# Reading a Nanobody Interface on Ribosomal Protein uL24

The surface this nanobody covers on bacterial large ribosomal subunit protein uL24 is mostly strands, with adjoining loops. It mixes hydrophobic side chains, exposed backbone and charges of both signs.

Target sequence: MAGKMKIRRNDSVEIIAGKERGKRGEVVKVLQEDNKVIVGGLNMIKKAMRKRSQQDQGGIVEIEAPISASNVMVICKKCGKTRIAYEIKDGKKTRICRKCGEAL

Starting nanobody: QWQLVESGGGLVQAGGSLRLSCTASGFTISDAYMGWYRQTAGNEREWVAFITVSGFTNYADSVKGRFTISRDNAKNTVYLQMNSLKPEDTAVYYCAARGDDEIDPSWGQGTPVTVSS

In silico complex, binder last:
């Protein structure tokens, strides 16, 4: 558990701090070592990308920058922004909404 | 080796519509985050739309309400429906894919769209 993020790829999240505060999206990538996530379409920056092939020449591209996991909360379909709790069922640990117990 | 092939571009008058298609080969789009970008000469490649593995969509502010991204996993194809086109939408449109292990997108060769006034 130490060093392991609760947020997973494909989670629905809301940004709770910074310029994107209040916006919602879906986690595209978890950067576990940095405690950061990439949220699709949010926190866009301009990045110089390298040529990777004859078909991919690179250049300046608008792309999502990482967001600190402490600045996002997962979305429960019933409750909205929520904290993650856990339920053990048949020996399997499942993330649930702390407010209502729905699976996340 | 995988490929993305865009099609459906062309010349259209302002107020018109076009539907772009992007067919993937060498990988299954149902496992990838798919999107559309566009670029004019001398400028950066601008993000337009994004569709996640689960079907969640998001759009650049400049196209919200006018463009719709969708996909047909059975045809391994992503679409961009472009309505109410404006001259400023003139660009080369690129299909993009990101797999589980990639942050940065991979591109097709692009399909040009010209919107005349």
């Amino acid at each position: 558990m130490a060093g392991k993020m609760k947020i997973r790829r494909n989670d629905s999240v809301e940004i709770i701090a910074g310029k994107e505060r209040g916006k919602r999206g879906e986690v595209v990538k978890v950067l576990q070592e940095d405690n950061k996530v990439i949220v699709g379409g949010l926190n866009m920056i301009k990045k110089a990308m390298r040529k990777r092939s004859q078909q991919d020449q690179g250049g300046i591209v608008e792309i999502e920058a990482p967001i600190s996991a402490s600045n996002v909360m997962v979305i429960c379909k019933k409750c909205g922004k929520t904290r993650i709790a856990y339920e053990i069922k048949d020996g399997k640990k499942t993330r649930i909404c702390r407010k209502c117990g729905e699976a996340l | 080796q995988w490929q993305l092939v865009e099609s459906g571009g062309g010349l259209v008058q302002a107020g018109g519509s076009l539907r772009l298609s992007c067919t993937a080969s060498g990988f299954t789009i149902s496992d990838a985050y798919m999107g559309w970008y566009r670029q004019t000469a001398g400028n950066e490649r601008e993000w337009v739309a994004f569709i996640t593995v689960s079907g969640f969509t998001n759009y650049a502010d400049s196209v919200k309400g006018r463009f719709t991204i969708s996909r047909d996993n059975a045809k391994n194809t992503v679409y961009l429906q472009m309505n109410s086109l404006k001259p400023e939408d003139t660009a080369v449109y690129y299909c993009a894919a990101r797999g589980d292990d990639e942050i940065d997108p991979s591109w097709g060769q692009g399909t040009p769209v010209t919107v005349s006034s």

The binder's CDR1 and CDR2 loops sit around target R9, E26, V28 and G40, CDR3 reaches target K29, K47 and E64, and the framework lies along target I60 to E62. Numbering is sequential along each chain, not by an antibody scheme.

Every structure and binding outcome here is computed rather than measured. Each design is made from, and compared with, the best so far, called the template.

## 1. Y33D/D100E

Given Y33D/D100E, does the binder hold the target more firmly?

Prediction: Yes, more firmly. In CDR1, Y33 lies against target R9 and V28 and hydrogen-bonds to target N10 and the V27 backbone. D33 gives up those bonds, stays against the valine and forms a salt bridge with the arginine. In CDR3, E100 still touches target R9 but loses D100's salt bridge to it and a backbone bond to target K29. Binder P105 also leaves target M49, and binder W107 loses its hydrogen bond to target D56. Neither mutation can be credited alone; both enter the template.

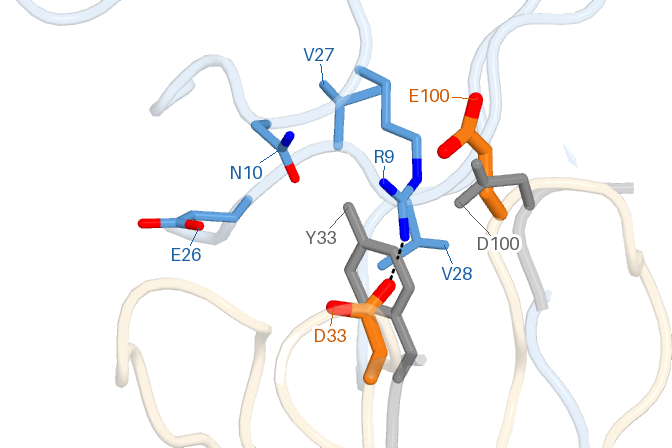
Y33D/D100E with target R9, N10, E26, V27 and V28; old side chains are gray, new ones orange and target residues blue. Only one of the repeated predictions is pictured each time, with dashes for its possible hydrogen bonds; the description keeps to bonds found in a majority of the models.

## 2. T52S

Does the T52S variant bind more tightly than the template?

Prediction: Yes, more tightly. Both residues at this CDR2 position touch and hydrogen-bond to target E26, so the local contacts do not explain the gain. Shedding a methyl group may let the binder settle differently: its D31 backbone now bonds to target R9 and its R98 meets target V28, although its E46 nears the like-charged target E62. T52S is carried forward.

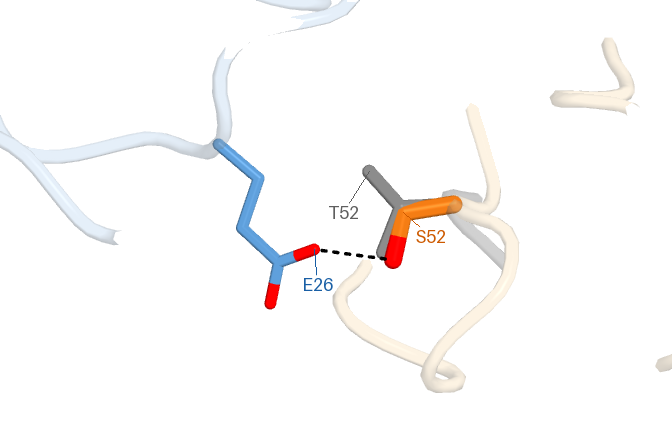
T52S beside target E26.

## 3. R98N

Would ordering R98N give us a better binder?

Prediction: No, a far worse one. R98 in CDR3 rests on target V28 and forms a salt bridge with target E64. Asparagine has neither the reach nor the charge, which may be why no reliable binding arrangement emerges.

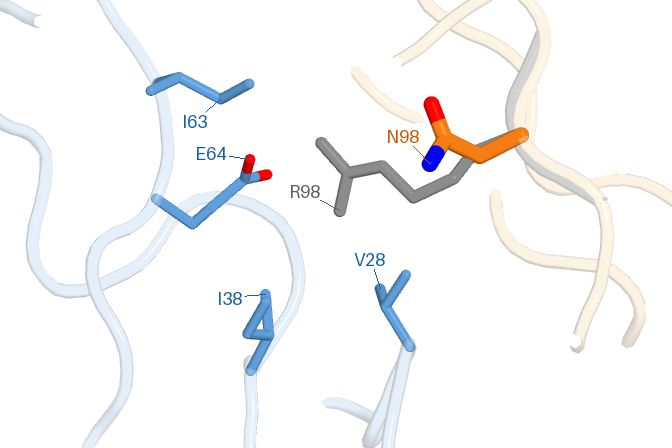
R98N overlaid on the template's pose, with target V28, I38, I63 and E64.

## 4. E100R

With E100R, is the binder's grip any firmer?

Prediction: No, about as firm as before. Arginine, like glutamate, lies against target R9, but now puts two positive charges close together. That this is tolerated suggests charge matters little here. The template keeps E100.

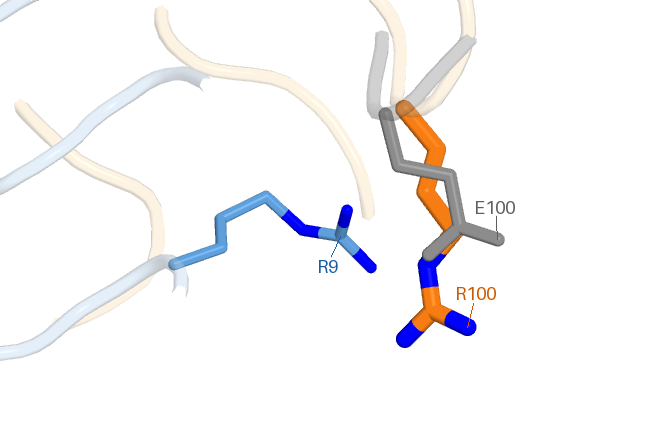
E100R beside target R9.

## 5. S52D

Does S52D make binding tighter?

Prediction: No, far weaker. Serine hydrogen-bonds to target E26, whereas the aspartate variant cannot be placed with confidence. Replacing a hydrogen-bond donor with an acid probably sets two negative charges against each other.

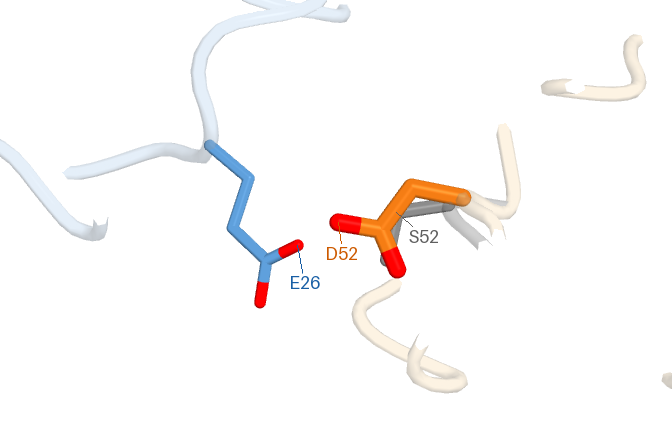
S52D overlaid on the template's pose, with target E26.

## 6. D104M

Is D104M a better binder to order?

Prediction: No, an equivalent one. D104 in CDR3 forms a salt bridge with target K47 and touches target M49. Methionine loses the bridge but nestles against target M49, R52 and I63, apparently an even trade. D104 stays.

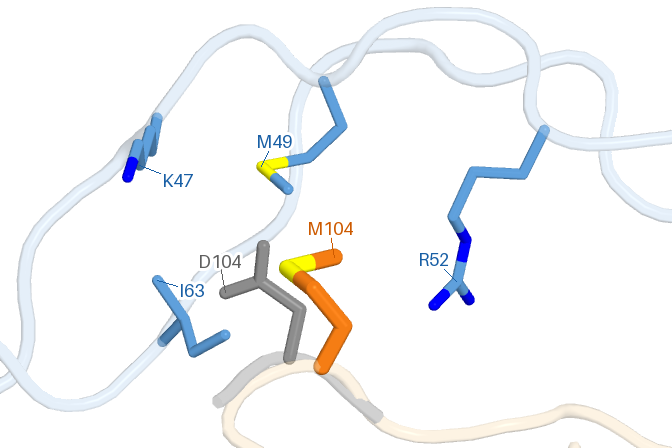
D104M among target K47, M49, R52 and I63.

## 7. F50E/R98N

If we take F50E/R98N, does the binder hold on more firmly?

Prediction: No, far less firmly. F50 in CDR2 covers target V28 and G40, and R98 pairs with target E64; without them, no convincing complex forms. Glutamate seems ill suited to a nonpolar patch, but R98N is already very damaging alone, so F50E's share is unknown.

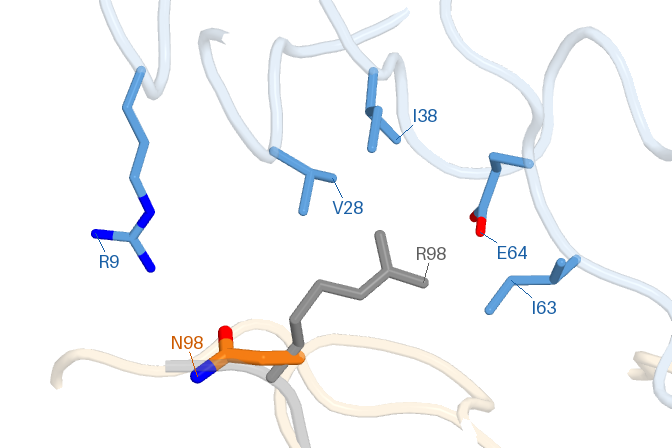
R98N from this design, overlaid on the template's pose, with target R9, V28, I38, I63 and E64.

## 8. S52H/R98W

Does S52H/R98W bind more tightly than the template?

Prediction: No, far less tightly. Bulky rings replace the binder's partners for target E26 and E64, and the variant has no dependable placement. Crowding and the lost salt bridge are both plausible causes, which this pair cannot separate.

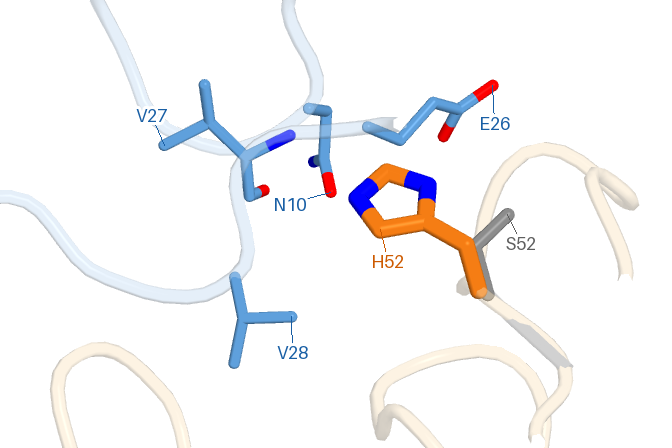
S52H from this design, overlaid on the template's pose, with target N10, E26, V27 and V28.

## 9. D31E

Would D31E give us a better binder than we have?

Prediction: No, a comparable one. Either residue at this CDR1 position bonds to target R9 through its backbone, so a longer side chain presumably adds little. D31 stays.

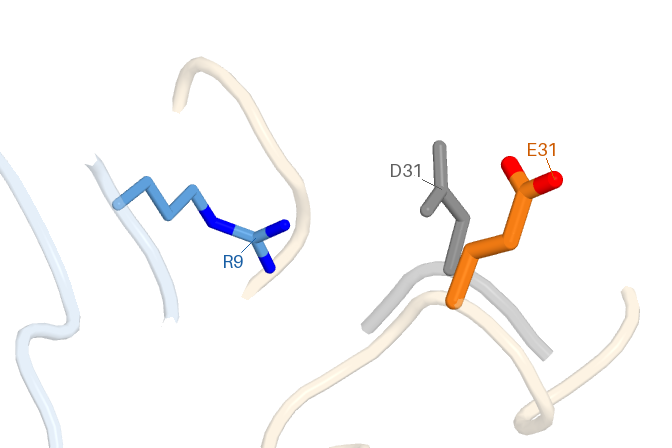
D31E beside target R9.

## 10. N58H

Does a binder carrying N58H hold the target more firmly?

Prediction: No, less firmly. N58 in CDR2 hydrogen-bonds to the backbone of target G40. Histidine bonds instead to the backbone of target R24 and touches target L42. The original bond, made by a compact amide, appears to be worth more than these replacements.

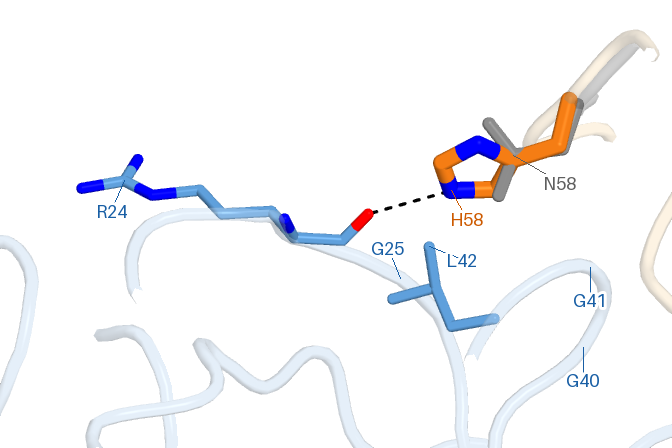
N58H with target R24, G25, G40, G41 and L42.

## 11. R98F

Is binding tighter with R98F?

Prediction: No, far weaker, with no trustworthy arrangement on the target. Phenylalanine could in principle cover target V28 as arginine does, but it cannot form a salt bridge with target E64. Hydrophobic bulk seems to be no substitute for the charge.

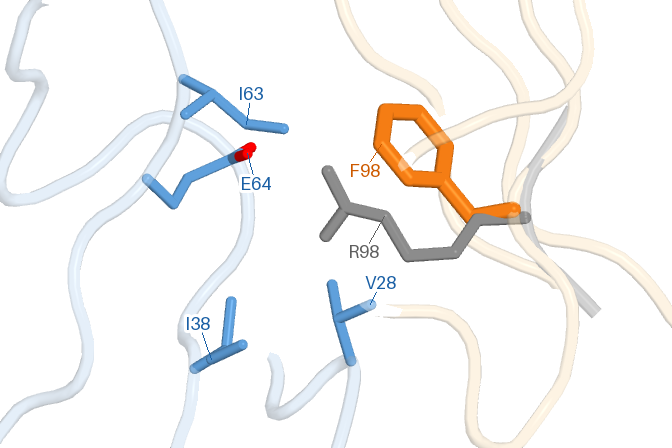
R98F overlaid on the template's pose, with target V28, I38, I63 and E64.

## 12. N58Y/R98I

Would ordering N58Y/R98I improve on the template?

Prediction: No, it gives a far worse binder. The side chains that bond to target G40 and E64 are both replaced, and the binder's position becomes uncertain. This fits the single mutations at both sites, without showing which matters more here.

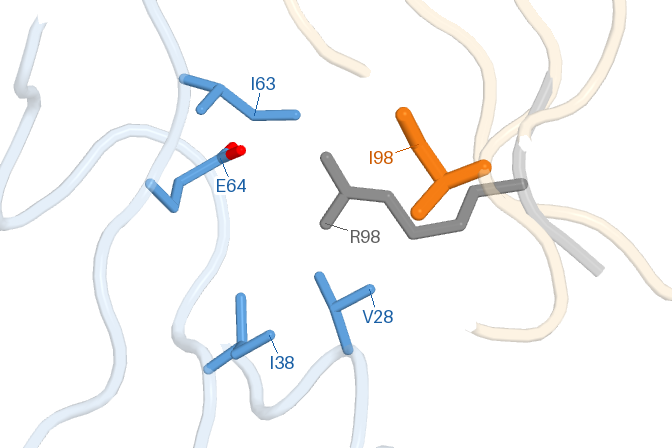
R98I from this design, overlaid on the template's pose, with target V28, I38, I63 and E64.

## 13. I103F

Given I103F, does the binder grip more firmly?

Prediction: No, about as firmly. I103 in CDR3 leans on target K29, and phenylalanine also reaches target I38. The added contact brings no clear benefit, so I103 stays.

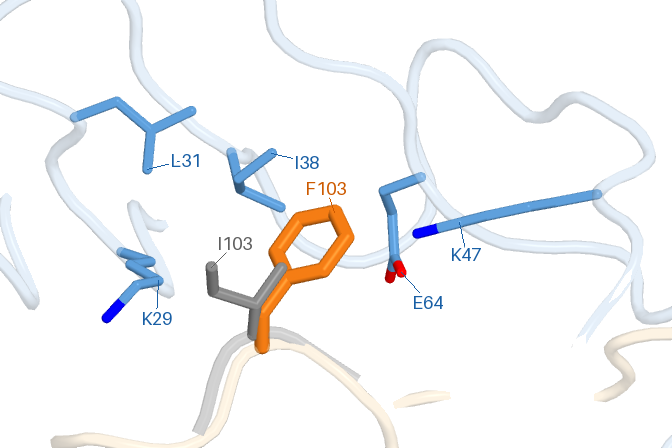
I103F with target K29, L31, I38, K47 and E64.

## 14. V53W

Does the V53W variant bind more tightly?

Prediction: No, less tightly. V53 in CDR2 only grazes target R9 and N10, while tryptophan lies against the latter and hydrogen-bonds to it. These contacts do not explain the loss; perhaps the large ring is awkward for the loop to accommodate.

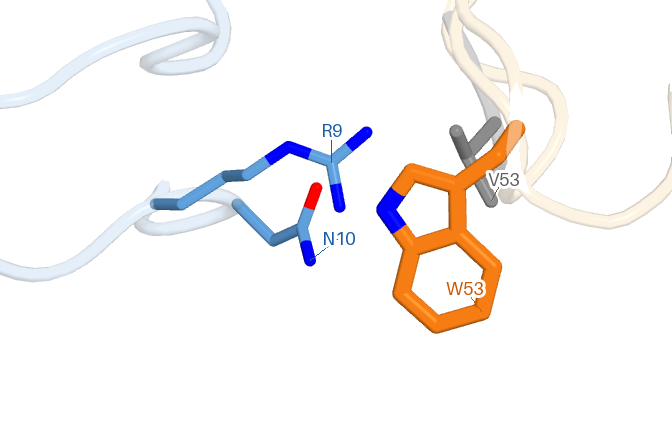
V53W beside target R9 and N10.

## 15. F50V/S106P

Do we get a better binder from F50V/S106P?

Prediction: No, a far worse one, without a credible bound structure. Valine probably covers target V28 and G40 less well than F50. S106 in CDR3 merely brushes target R52, but proline could reshape the loop. Either mutation may be responsible.

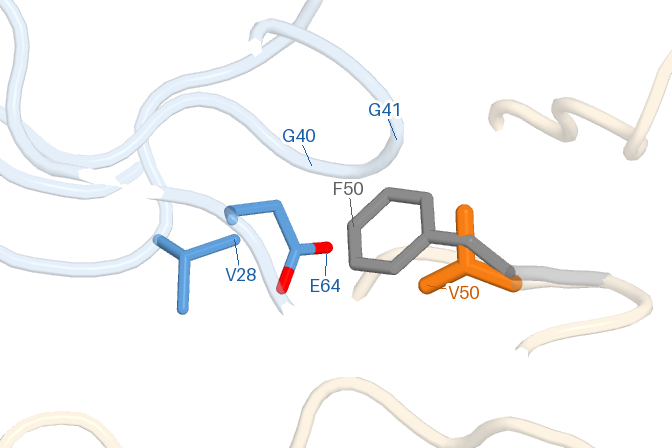
F50V from this design, overlaid on the template's pose, with target V28, G40, G41 and E64.

## 16. D33W

With D33W, is the target held more firmly?

Prediction: No, less firmly. Tryptophan gives up the salt bridge to target R9, hydrogen-bonds to target N10 and spreads over target E26, V27 and V28. Binder W47 also loses contact with target E62. The ring recalls the starting tyrosine, suggesting that a small residue fits better here.

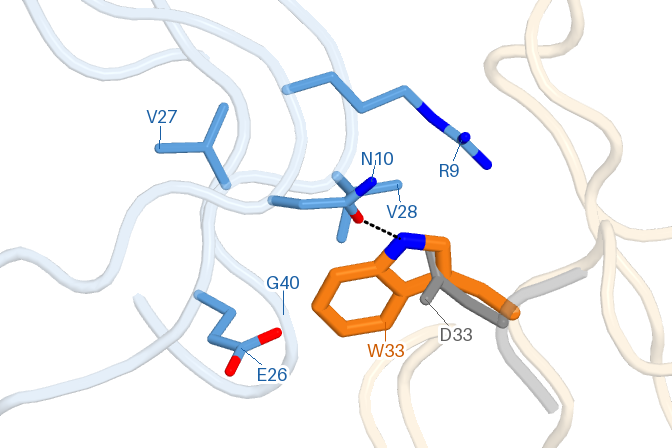
D33W with target R9, N10, E26, V27, V28 and G40.

## 17. D31Y/S52K

Does D31Y/S52K bind more tightly than the template?

Prediction: No, far less tightly. Y31 loses the backbone bond to target R9 and finds no lasting contact. K52 still touches target E26 but hydrogen-bonds instead to target N10 and the V27 backbone, while binder W47 leaves target E62. Lysine may be too long to take serine's place, though its effect is not isolated.

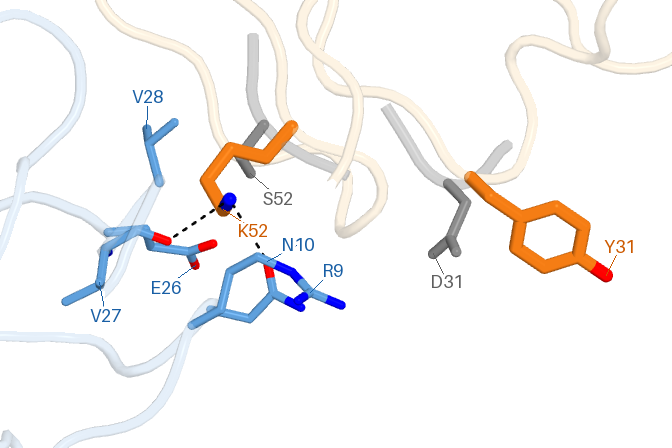
D31Y/S52K with target R9, N10, E26, V27 and V28.

## 18. D33S/D104Y

Would ordering D33S/D104Y give us a better binder?

Prediction: No, an equivalent one. S33 loses the salt bridge and only skims target R9 and V28. Y104 trades its salt bridge to target K47 for a hydrogen bond and lies against target K47, M49 and I63. The mutations may offset each other, or both may be nearly neutral. Neither is kept.

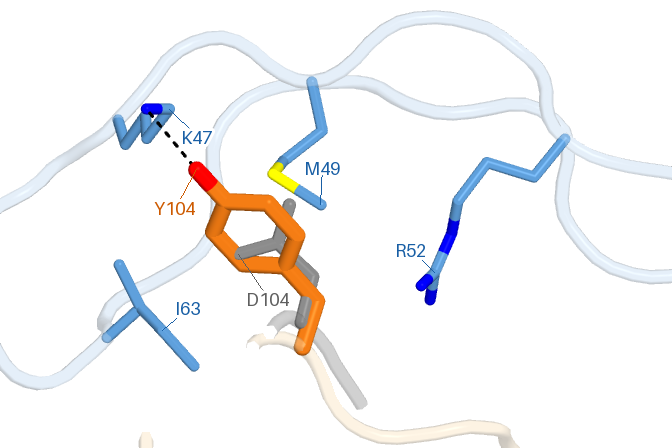
D104Y from this design, with target K47, M49, R52 and I63.

## What this target wants

The best design is design 2, Y33D/T52S/D100E relative to the start. It is predicted to bind far better than the starting nanobody, with moderate confidence in the modelled interface.

Final sequence: QWQLVESGGGLVQAGGSLRLSCTASGFTISDADMGWYRQTAGNEREWVAFISVSGFTNYADSVKGRFTISRDNAKNTVYLQMNSLKPEDTAVYYCAARGEDEIDPSWGQGTPVTVSS

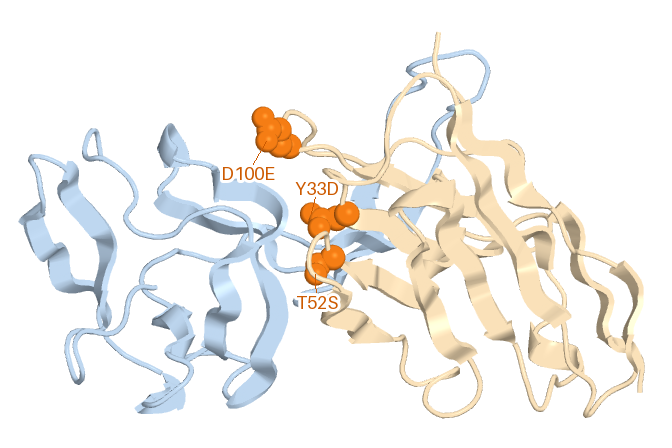
The whole final complex, with the target pale blue, the binder pale orange and the Y33D/T52S/D100E side chains as orange spheres.

The predictions most clearly favor arginine at binder position 98, lying on target V28 and pairing with target E64. In CDR2 they favor a small hydroxyl-bearing serine at 52 facing target E26, asparagine at 58 for the target G40 backbone, and probably phenylalanine at 50, though it is only mutated in pairs. Position 33 appears to prefer a small residue, with aspartate able to pair with target R9.

The framework supplies further contacts, untested by mutation: binder R45 bonds backbone to backbone with target I60 and E62, binder Y37 and W107 cover target V61, and binder W47 rests on target G41 and M44.

Binder positions 31, 100, 103 and 104 accept the single mutations tried, without gain. The predictions argue against replacing R98, putting an acid at 52, histidine at 58, or tryptophan at 33 or 53. On this surface, more contact does not by itself mean tighter predicted binding.